The binder covers a shallow face of the BclA C-terminal domain-containing protein from Bacillota, where neighbouring strands present nonpolar and small polar side chains between flanking loops. It is a 63-residue minibinder of two helices joined by a loop.

Target sequence: MTNALSALNISAATVSVTSDGTNIPLPVQPYINGFTANASNTQFTVNQTGTYFISYVIKMTSGLPMSSRVTRNDTPILNSISTSSTSSNEYSVSFMQSLTAGDVLSLQIYGVNGTVTLQSGTGASLNIVRIA

Starting binder: DLKLMKEVKEIEKIPLKKIKKVYKKEGLSKKDDKEMVKIVKKQFKEVLKVLKKIDKEKKKKNQ

Here is the predicted structure of the unmutated complex.
């Protein structure tokens, strides 16, 4: 079965955003094969080297002028970055990324200091599929 | 690769089915259930588009 992750946050979780970045917890994982989640469900280790298609959606009850990204080993993946100039409450990005076994991925929001609330039911989704 | 595309379609079914179960268990609305299903479906549709493009490019090289 192909390596893939589907990880969600469905609660109205409150997230304290920092300029340096805050990892979004994704505790509901209806499919996980070839990834290992840490105890807080904020970090996902890639178990197998390959090329992956990565897609995320973040929805909040209100917006701040901030950015979203995926980090690999605490380093931003440039193609994953979405920045709102109008305080958008929704971020959606899809991209491809070569990953190495042992790489640690996190879904982050960053660029301001403040508090946001994830939209109940639809607040965060991260879906990753190995394509090569 | 037809095998990989078939596997992706089968994998898609698993999170969609479990989303419906989780939302019912947590007392979340059917509107929220359908919206998250739509989000996840769109994400998997993009995977399939990429795989179809790769397969099409392979066929052109073999001609």
């Amino acid at each position: 079965m192909t390596n893939a992750l589907s990880a969600l946050n469905i609660s109205a979780a409150t997230v304290s955003v920092t300029s340096d970045g805050t990892n979004i917890p994704l505790p509901v994982q209806p499919y996980i094969n070839g990834f290992t989640a840490n105890a807080s469900n904020t970090q996902f280790t890639v178990n197998q080297t390959g090329t992956y298609f990565i897609s995320y959606v973040i929805k909040m009850t209100s917006g701040l002028p901030m950015s979203s990204r995926v980090t690999r080993n605490d380093t931003p993946i440039l193609n994953s970055i979405s920045t709102s100039s109008t305080s958008s409450n929704e971020y959606s990005v899809s991209f491809m990324q070569s990953l190495t076994a042992g790489d640690v991925l996190s879904l982050q929001i960053y660029g301001v200091n403040g508090t946001v609330t994830l939209q109940s039911g639809t607040g965060a989704s991260l879906n990753i599929v190995r394509i090569a | 690769d037809l095998k990989l595309m078939k596997e992706v379609k089968e994998i898609e079914k698993i999170p969609l089915k479990k989303i419906k179960k989780v939302y019912k268990k947590e007392g979340l609305s059917k509107k929220d259930d359908k919206e998250m299903v739509k989000i996840v479906k769109k994400q998997f549709k993009e995977v399939l588009k990429v795989l179809k493009k790769i397969d099409k490019e392979k066929k052109k090289k073999n001609q």

Helix 1 runs from the target's N-terminus past Pro30 and Tyr31, while helix 2 crosses the strands bearing target Val57, Phe53 and Val129. All structures and binding outcomes here are predictions, with no affinity measurement behind them. Each round makes substitutions in the working design, the best binder so far, and is judged against it. Contact partners are always target residues.

## Round 1: L4Y, K18E, L28F and Q43M

Binder Leu4 touches target Thr2 and Ile131, Lys18 bonds to the Pro30 backbone, Leu28 meets Ile10, and Gln43 hydrogen-bonds to Ser55 and Asn127. Replacing all four is predicted to be strongly deleterious. The model cannot place the variant reliably. Losing the lysine and glutamine hydrogen bonds may contribute, but no substitution is isolated.

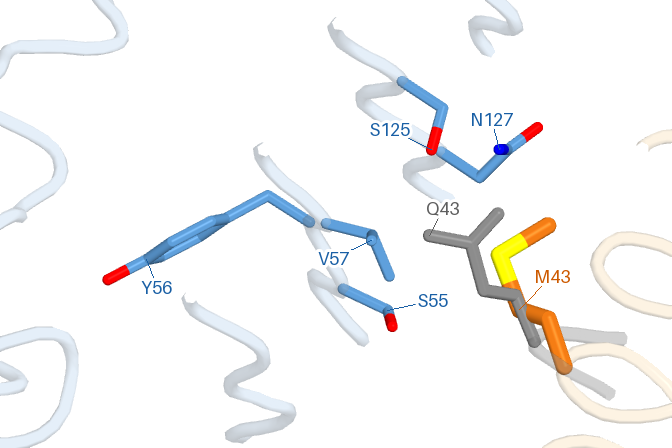
Q43M, laid onto the earlier pose near target Ser55 and Asn127, with the old side chain gray, the new orange and target residues blue. Each close-up shows one of several predicted models, with close polar atoms joined by dashes; the description keeps to bonds found in a majority of the models.

## Round 2: D32E

Binder Asp32, early in helix 2, rests against target Gly121. Lengthening it is expected to enhance affinity, and Glu32 enters the working design. It keeps that contact and hydrogen-bonds to Ser120, probably because the extra methylene brings its carboxylate within reach.

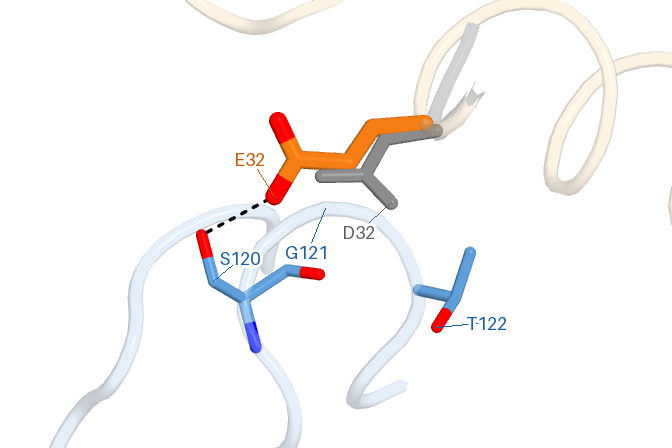
D32E beside target Ser120, Gly121 and Thr122.

## Round 3: I11F

Binder Ile11, in helix 1, sits among target Met1, Thr2, Ala4 and Tyr31. With phenylalanine, the design is far less likely to bind, by the model. The ring retains all but Met1, yet binder Leu4 and Glu7 lose contacts with Thr2, suggesting that its bulk displaces the start of the helix.

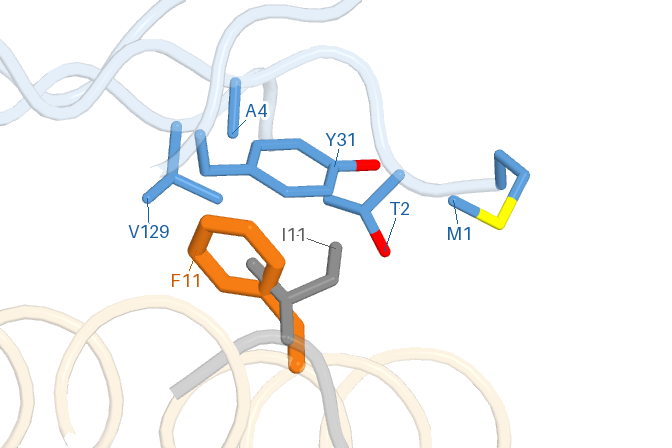
I11F among target Met1, Thr2, Ala4 and Tyr31.

## Round 4: Y23H, I39V and V40I

Binder Tyr23 contacts target Ile10 and bonds to the Gly121 backbone. In helix 2, Ile39 touches Val57, Lys59 and Thr122, while Val40 grazes Asn127. The variant is superior by the score, and all three substitutions are carried forward. His23 preserves the tyrosine's interactions, Val39 keeps only Val57, and Ile40 reaches Leu8. That nonpolar contact may help, though the credit cannot be divided.

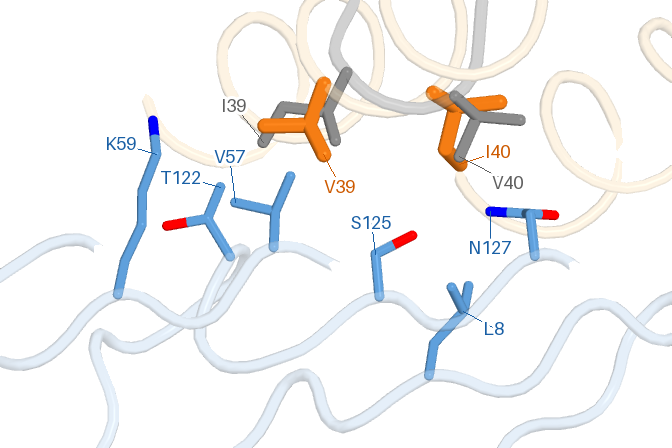
I39V and V40I near target Leu8, Val57, Lys59 and Thr122.

## Round 5: E46R

Binder Glu46, in helix 2, lies against target Phe53. Reversing its charge is expected to reduce affinity sharply. Arginine adds hydrogen bonds to Ser92 and Ser94, but binder Ile11, Met36 and Ile40 each lose a contact. Accommodating the long side chain may shift the binder at the expense of its packing.

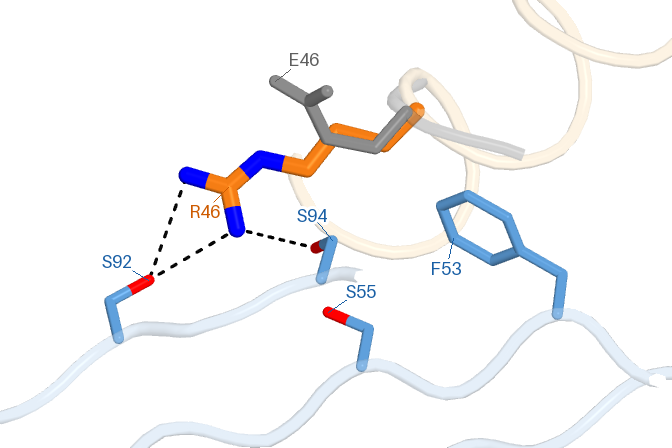
E46R near target Phe53, Ser92 and Ser94.

## Round 6: I11Y

Binder Ile11, now touching target Thr2, Ala4 and Tyr31, becomes tyrosine. The result is far inferior by the score, with no dependable binding geometry. As with phenylalanine, the ring is probably too large for the site.

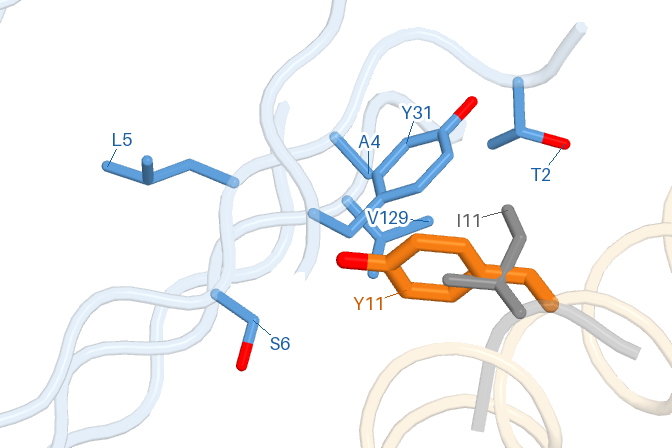
I11Y near target Thr2, Ala4 and Tyr31.

## Round 7: L4W, E7V, P15N and M36H

Binder Leu4 meets target Thr2 and Ile131, Glu7 bonds to Thr2, Pro15 touches Ser6 and Pro30, and Met36 spans Leu8, Gly121, Thr122 and Ser125. The combination is predicted to be highly deleterious, and its placement is uncertain. A rigid, polar histidine may fit poorly where methionine flexes, but any of the four could be responsible.

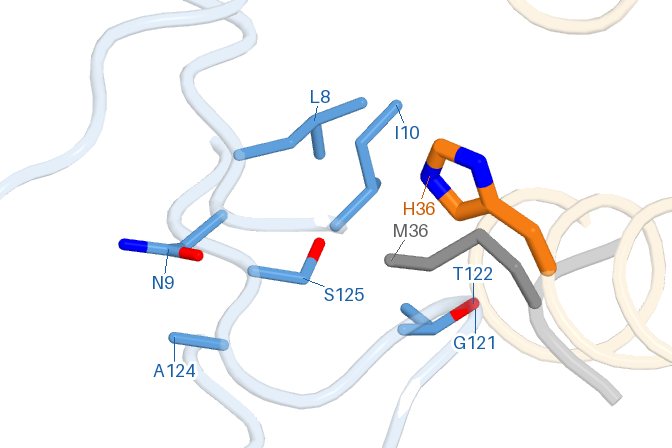
M36H among target Leu8, Gly121, Thr122 and Ser125.

## Round 8: I11V

Valine removes one carbon from binder Ile11, still beside target Thr2, Ala4 and Tyr31. This is expected to reduce affinity, though less than the aromatic substitutions. Val11 no longer reaches Ala4, so the site appears to penalize underfilling as well as crowding.

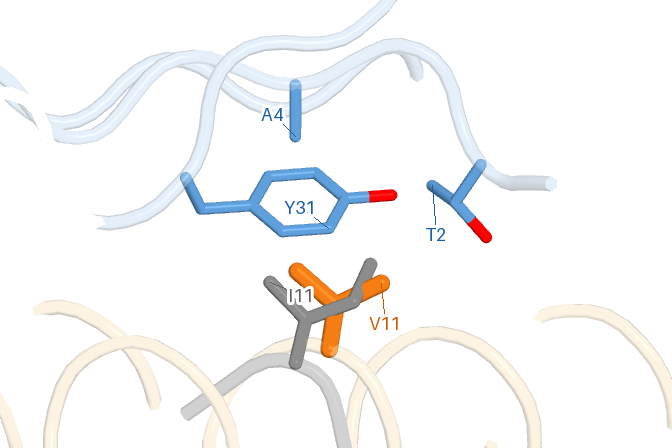
I11V beside target Thr2, Ala4 and Tyr31.

## Round 9: E7Q, V47I, L51I and I54E

Binder Glu7 bonds to target Thr2. Late in helix 2, Val47 covers Phe53 and Val129, Leu51 meets Ile131, and Ile54 skims that same residue. By the model, the variant is much less likely to bind. Both new isoleucines keep their partners, but Gln7 loses the hydrogen bond and Glu54 puts a charge against nonpolar Met96. Either could be costly.

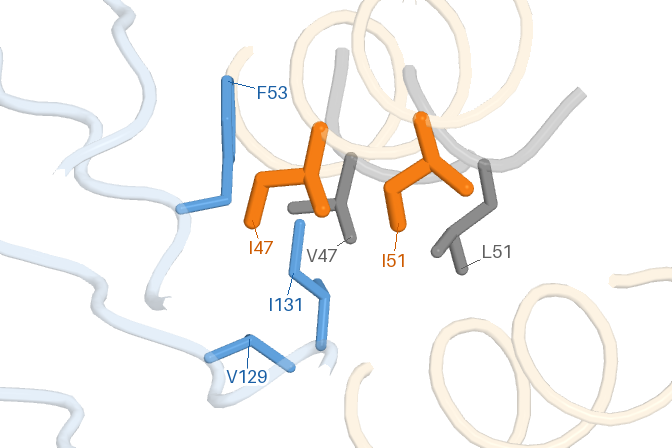
V47I and L51I against target Phe53, Val129 and Ile131.

## Round 10: I19F, L28V and E35K

Binder Ile19 touches target Leu8, Leu28 brushes Ile10, Ser120 and Gly121, and Glu35 forms a salt bridge with Lys59. The set is markedly inferior by the score. Phe19 extends to Thr122, Val28 withdraws from Ile10, and the salt bridge disappears. Repulsion between the two lysines is a plausible cause, although untested alone.

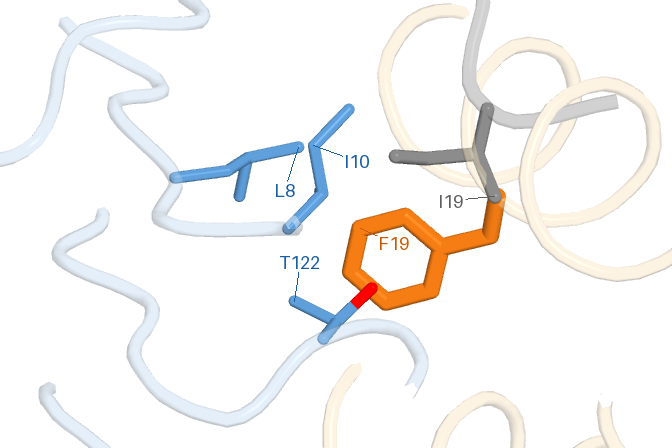
I19F near target Leu8, Ile10 and Thr122.

## Round 11: I54W

Binder Ile54 has only marginal contact with target Ile131. Tryptophan here is predicted to be deleterious. It lies against both Met96 and Ile131, so the contacts do not explain the decline.

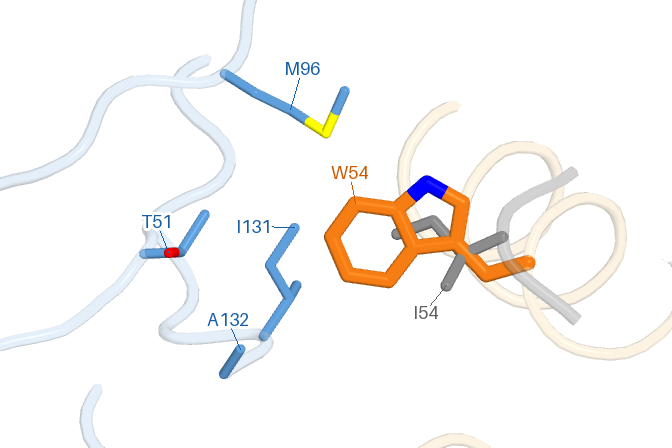
I54W beside target Met96 and Ile131.

## Round 12: F44Q

Binder Phe44, midway along helix 2, leans on target Asn127. Glutamine is expected to reduce affinity greatly, and the model finds no trustworthy arrangement for the complex. The ring may provide nonpolar bulk that supports both the interface and the pairing of the helices.

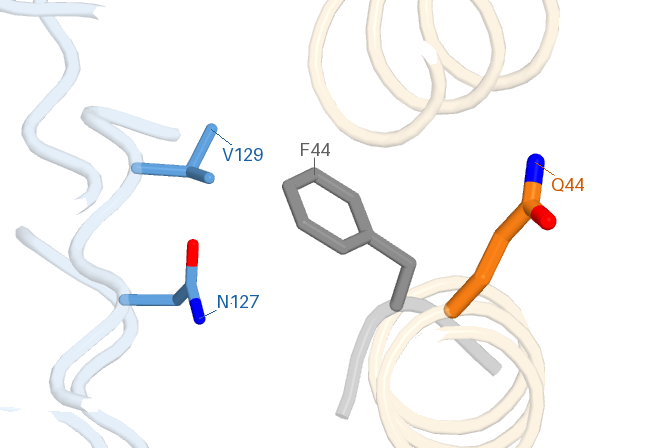
F44Q, laid onto the earlier pose near target Asn127 and Val129.

## Round 13: K60A

Binder Lys60, near the C-terminus, has no persistent target partner. Trimming it is predicted to be neutral, and the working design stands. Alanine makes no lasting contact either, as suits a position outside the interface.

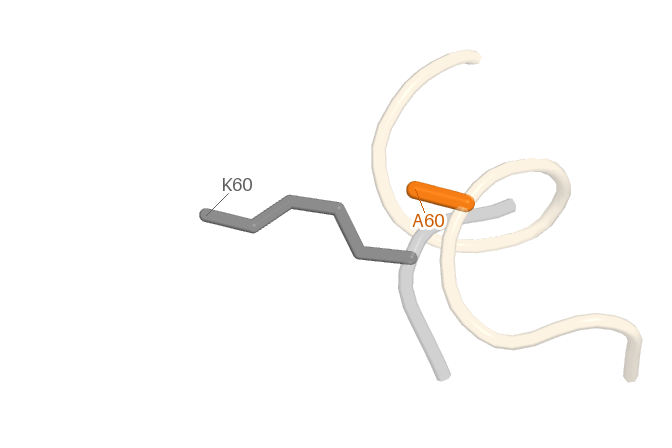
K60A, with no target residue close enough to draw.

## Round 14: K18R, I40V and F44N

Binder Lys18 touches target Pro30, Ile40 meets Leu8, and Phe44 rests on Asn127. This variant is far less likely to bind, by the model, and cannot be positioned with confidence. Losing Phe44 to another polar amide could suffice, given round 12, but the other substitutions may contribute.

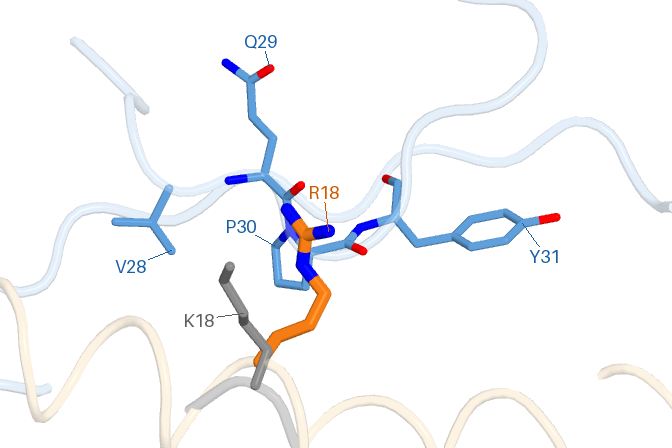
K18R, laid onto the earlier pose near target Val28, Pro30 and Tyr31.

## Round 15: H23T

Binder His23, late in helix 1, contacts target Ile10 and Gly121, bonding to the latter's backbone. Threonine proves inferior by the score. It holds no stable contact, probably because it is too short to bridge a gap that histidine and tyrosine both span.

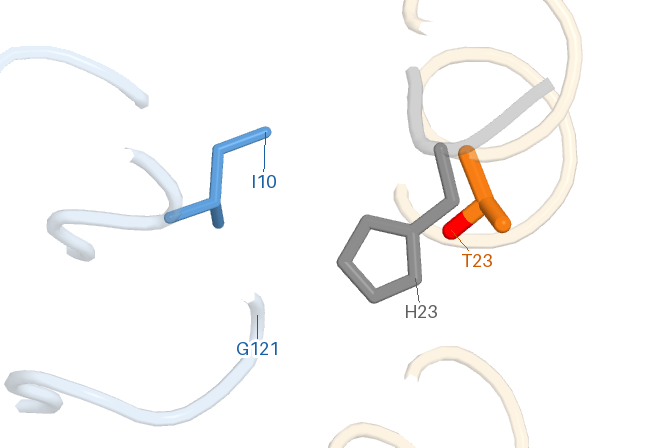
H23T near target Ile10 and Gly121.

## Round 16: P15I

Binder Pro15 sits within helix 1 against target Ser6 and Pro30. Isoleucine is predicted to be beneficial and joins the working design. It keeps both partners and adds Tyr31, although some contacts elsewhere lapse. The gain may reflect fuller nonpolar packing, together with the helical backbone hydrogen bond that proline cannot donate.

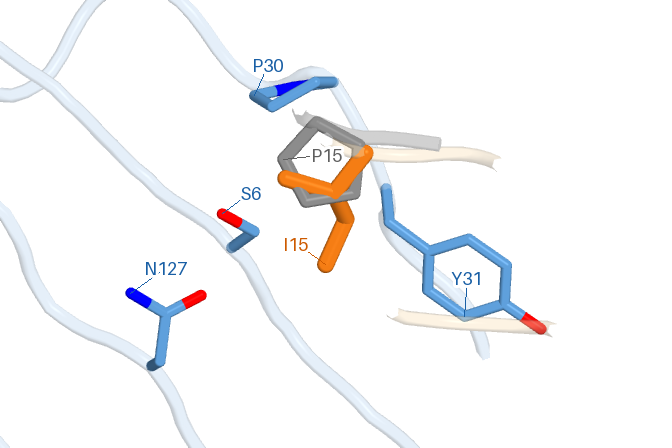
P15I against target Ser6, Pro30 and Tyr31.

## Round 17: I15L, E35N and V47M

Binder Ile15 touches target Ser6, Pro30 and Tyr31, Glu35 pairs with Lys59, and Val47 covers Phe53 and Val129. Together, the substitutions are expected to reduce affinity substantially. Met47 retains its partners, but Leu15 misses Tyr31 and Asn35 gives up the salt bridge. Both losses may matter.

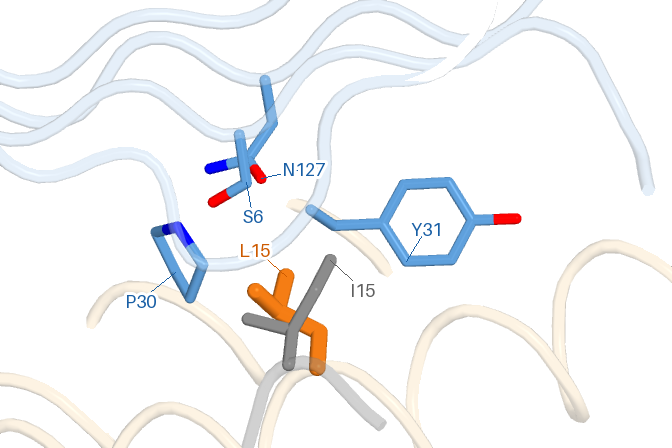
I15L near target Ser6, Pro30 and Tyr31.

## Round 18: I19V, L28K, V47L and V50I

Binder Ile19 contacts target Leu8 and Pro30, and Leu28, in the loop, meets Ile10. Val47 and Val50 share Phe53, with Val47 also touching Val129. The variant is more likely to bind, by the model, and becomes the working design. Lys28 still touches Ile10 and adds hydrogen bonds to its backbone and to Ser120. Leu47 keeps its partners, Ile50 also reaches Met96, and Val19 recedes. The loop bonds and added bulk over Phe53 are plausible contributors, neither tested separately.

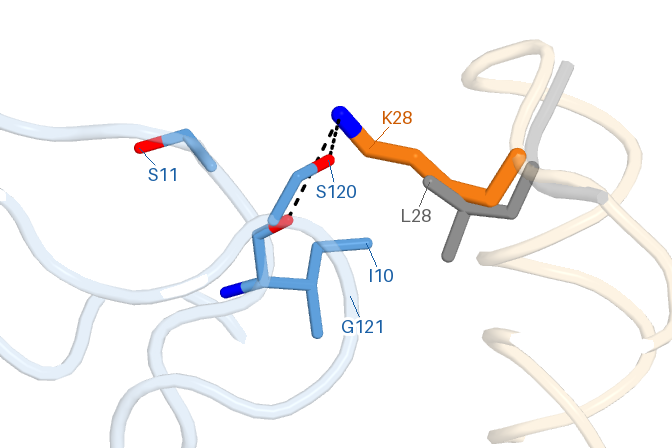
L28K beside target Ile10, Ser120 and Gly121.

## Round 19: K20R, E46I and D55Q

Binder Lys20 and Asp55 lack consistent target contacts, while Glu46 touches Phe53 and now bonds to Ser94. The set is predicted to be neutral and is not retained. Arg20 and Gln55 stay clear of the target, and Ile46 lies against Phe53 and Ser94. Its packing may offset the lost hydrogen bond.

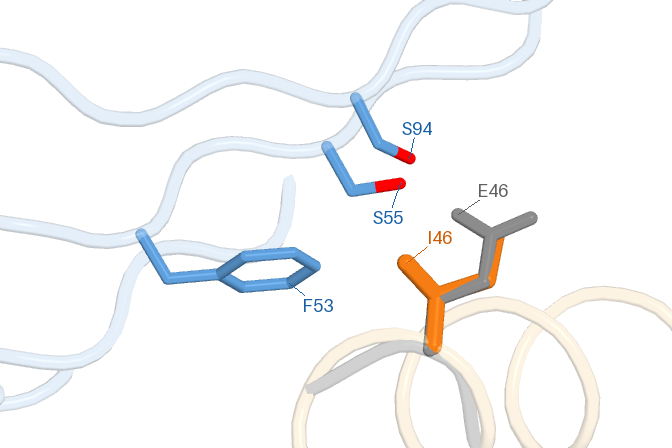
E46I near target Phe53, Ser55 and Ser94.

## What the target asks of a binder

The best design overall comes from round 18. It is far superior to the start by the score, has a confidently modelled interface, and carries P15I, I19V, Y23H, L28K, D32E, I39V, V40I, V47L and V50I.

Final binder: DLKLMKEVKEIEKIILKKVKKVHKKEGKSKKEDKEMVKVIKKQFKELLKILKKIDKEKKKKNQ

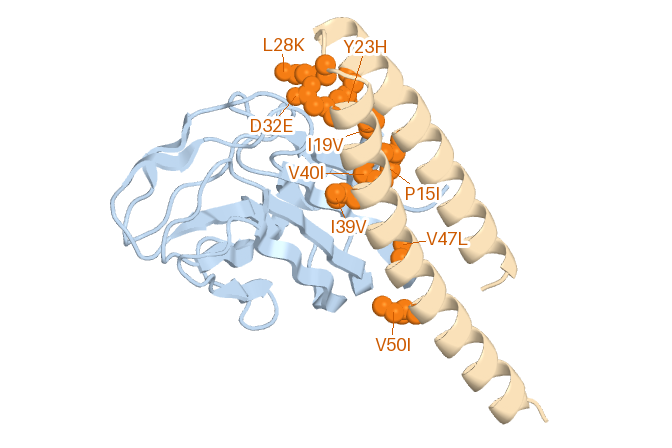
The final complex, with the target pale blue, the binder pale orange and side chains that differ from the start as orange spheres.

The predictions favor closely fitted nonpolar side chains along both helices. Isoleucine suits binder positions 11 and 15, beside target Tyr31, and Phe44 is best kept over Asn127 and Val129. Binder Met36 and Ile40 cover target Leu8, while Leu47, Ile50 and Leu51 cover the patch of Phe53, Met96, Val129 and Ile131, though none of these is tested alone.

At the target loop bearing Ser120 and Gly121, the model favors hydrogen-bonding side chains with enough reach: glutamate at binder position 32, histidine or tyrosine at 23 and, on combined evidence only, lysine at 28. Binder Glu35, paired with target Lys59, and Gln43, bonded to Ser55, Ser125 and Asn127, also appear worth keeping, although they change only alongside other residues.

The predictions argue against aromatic rings or valine at binder position 11, threonine at 23, polar amides at 44, arginine at 46 and tryptophan at 54. On this surface, an added contact seems to help only when the side chain also suits the space around it.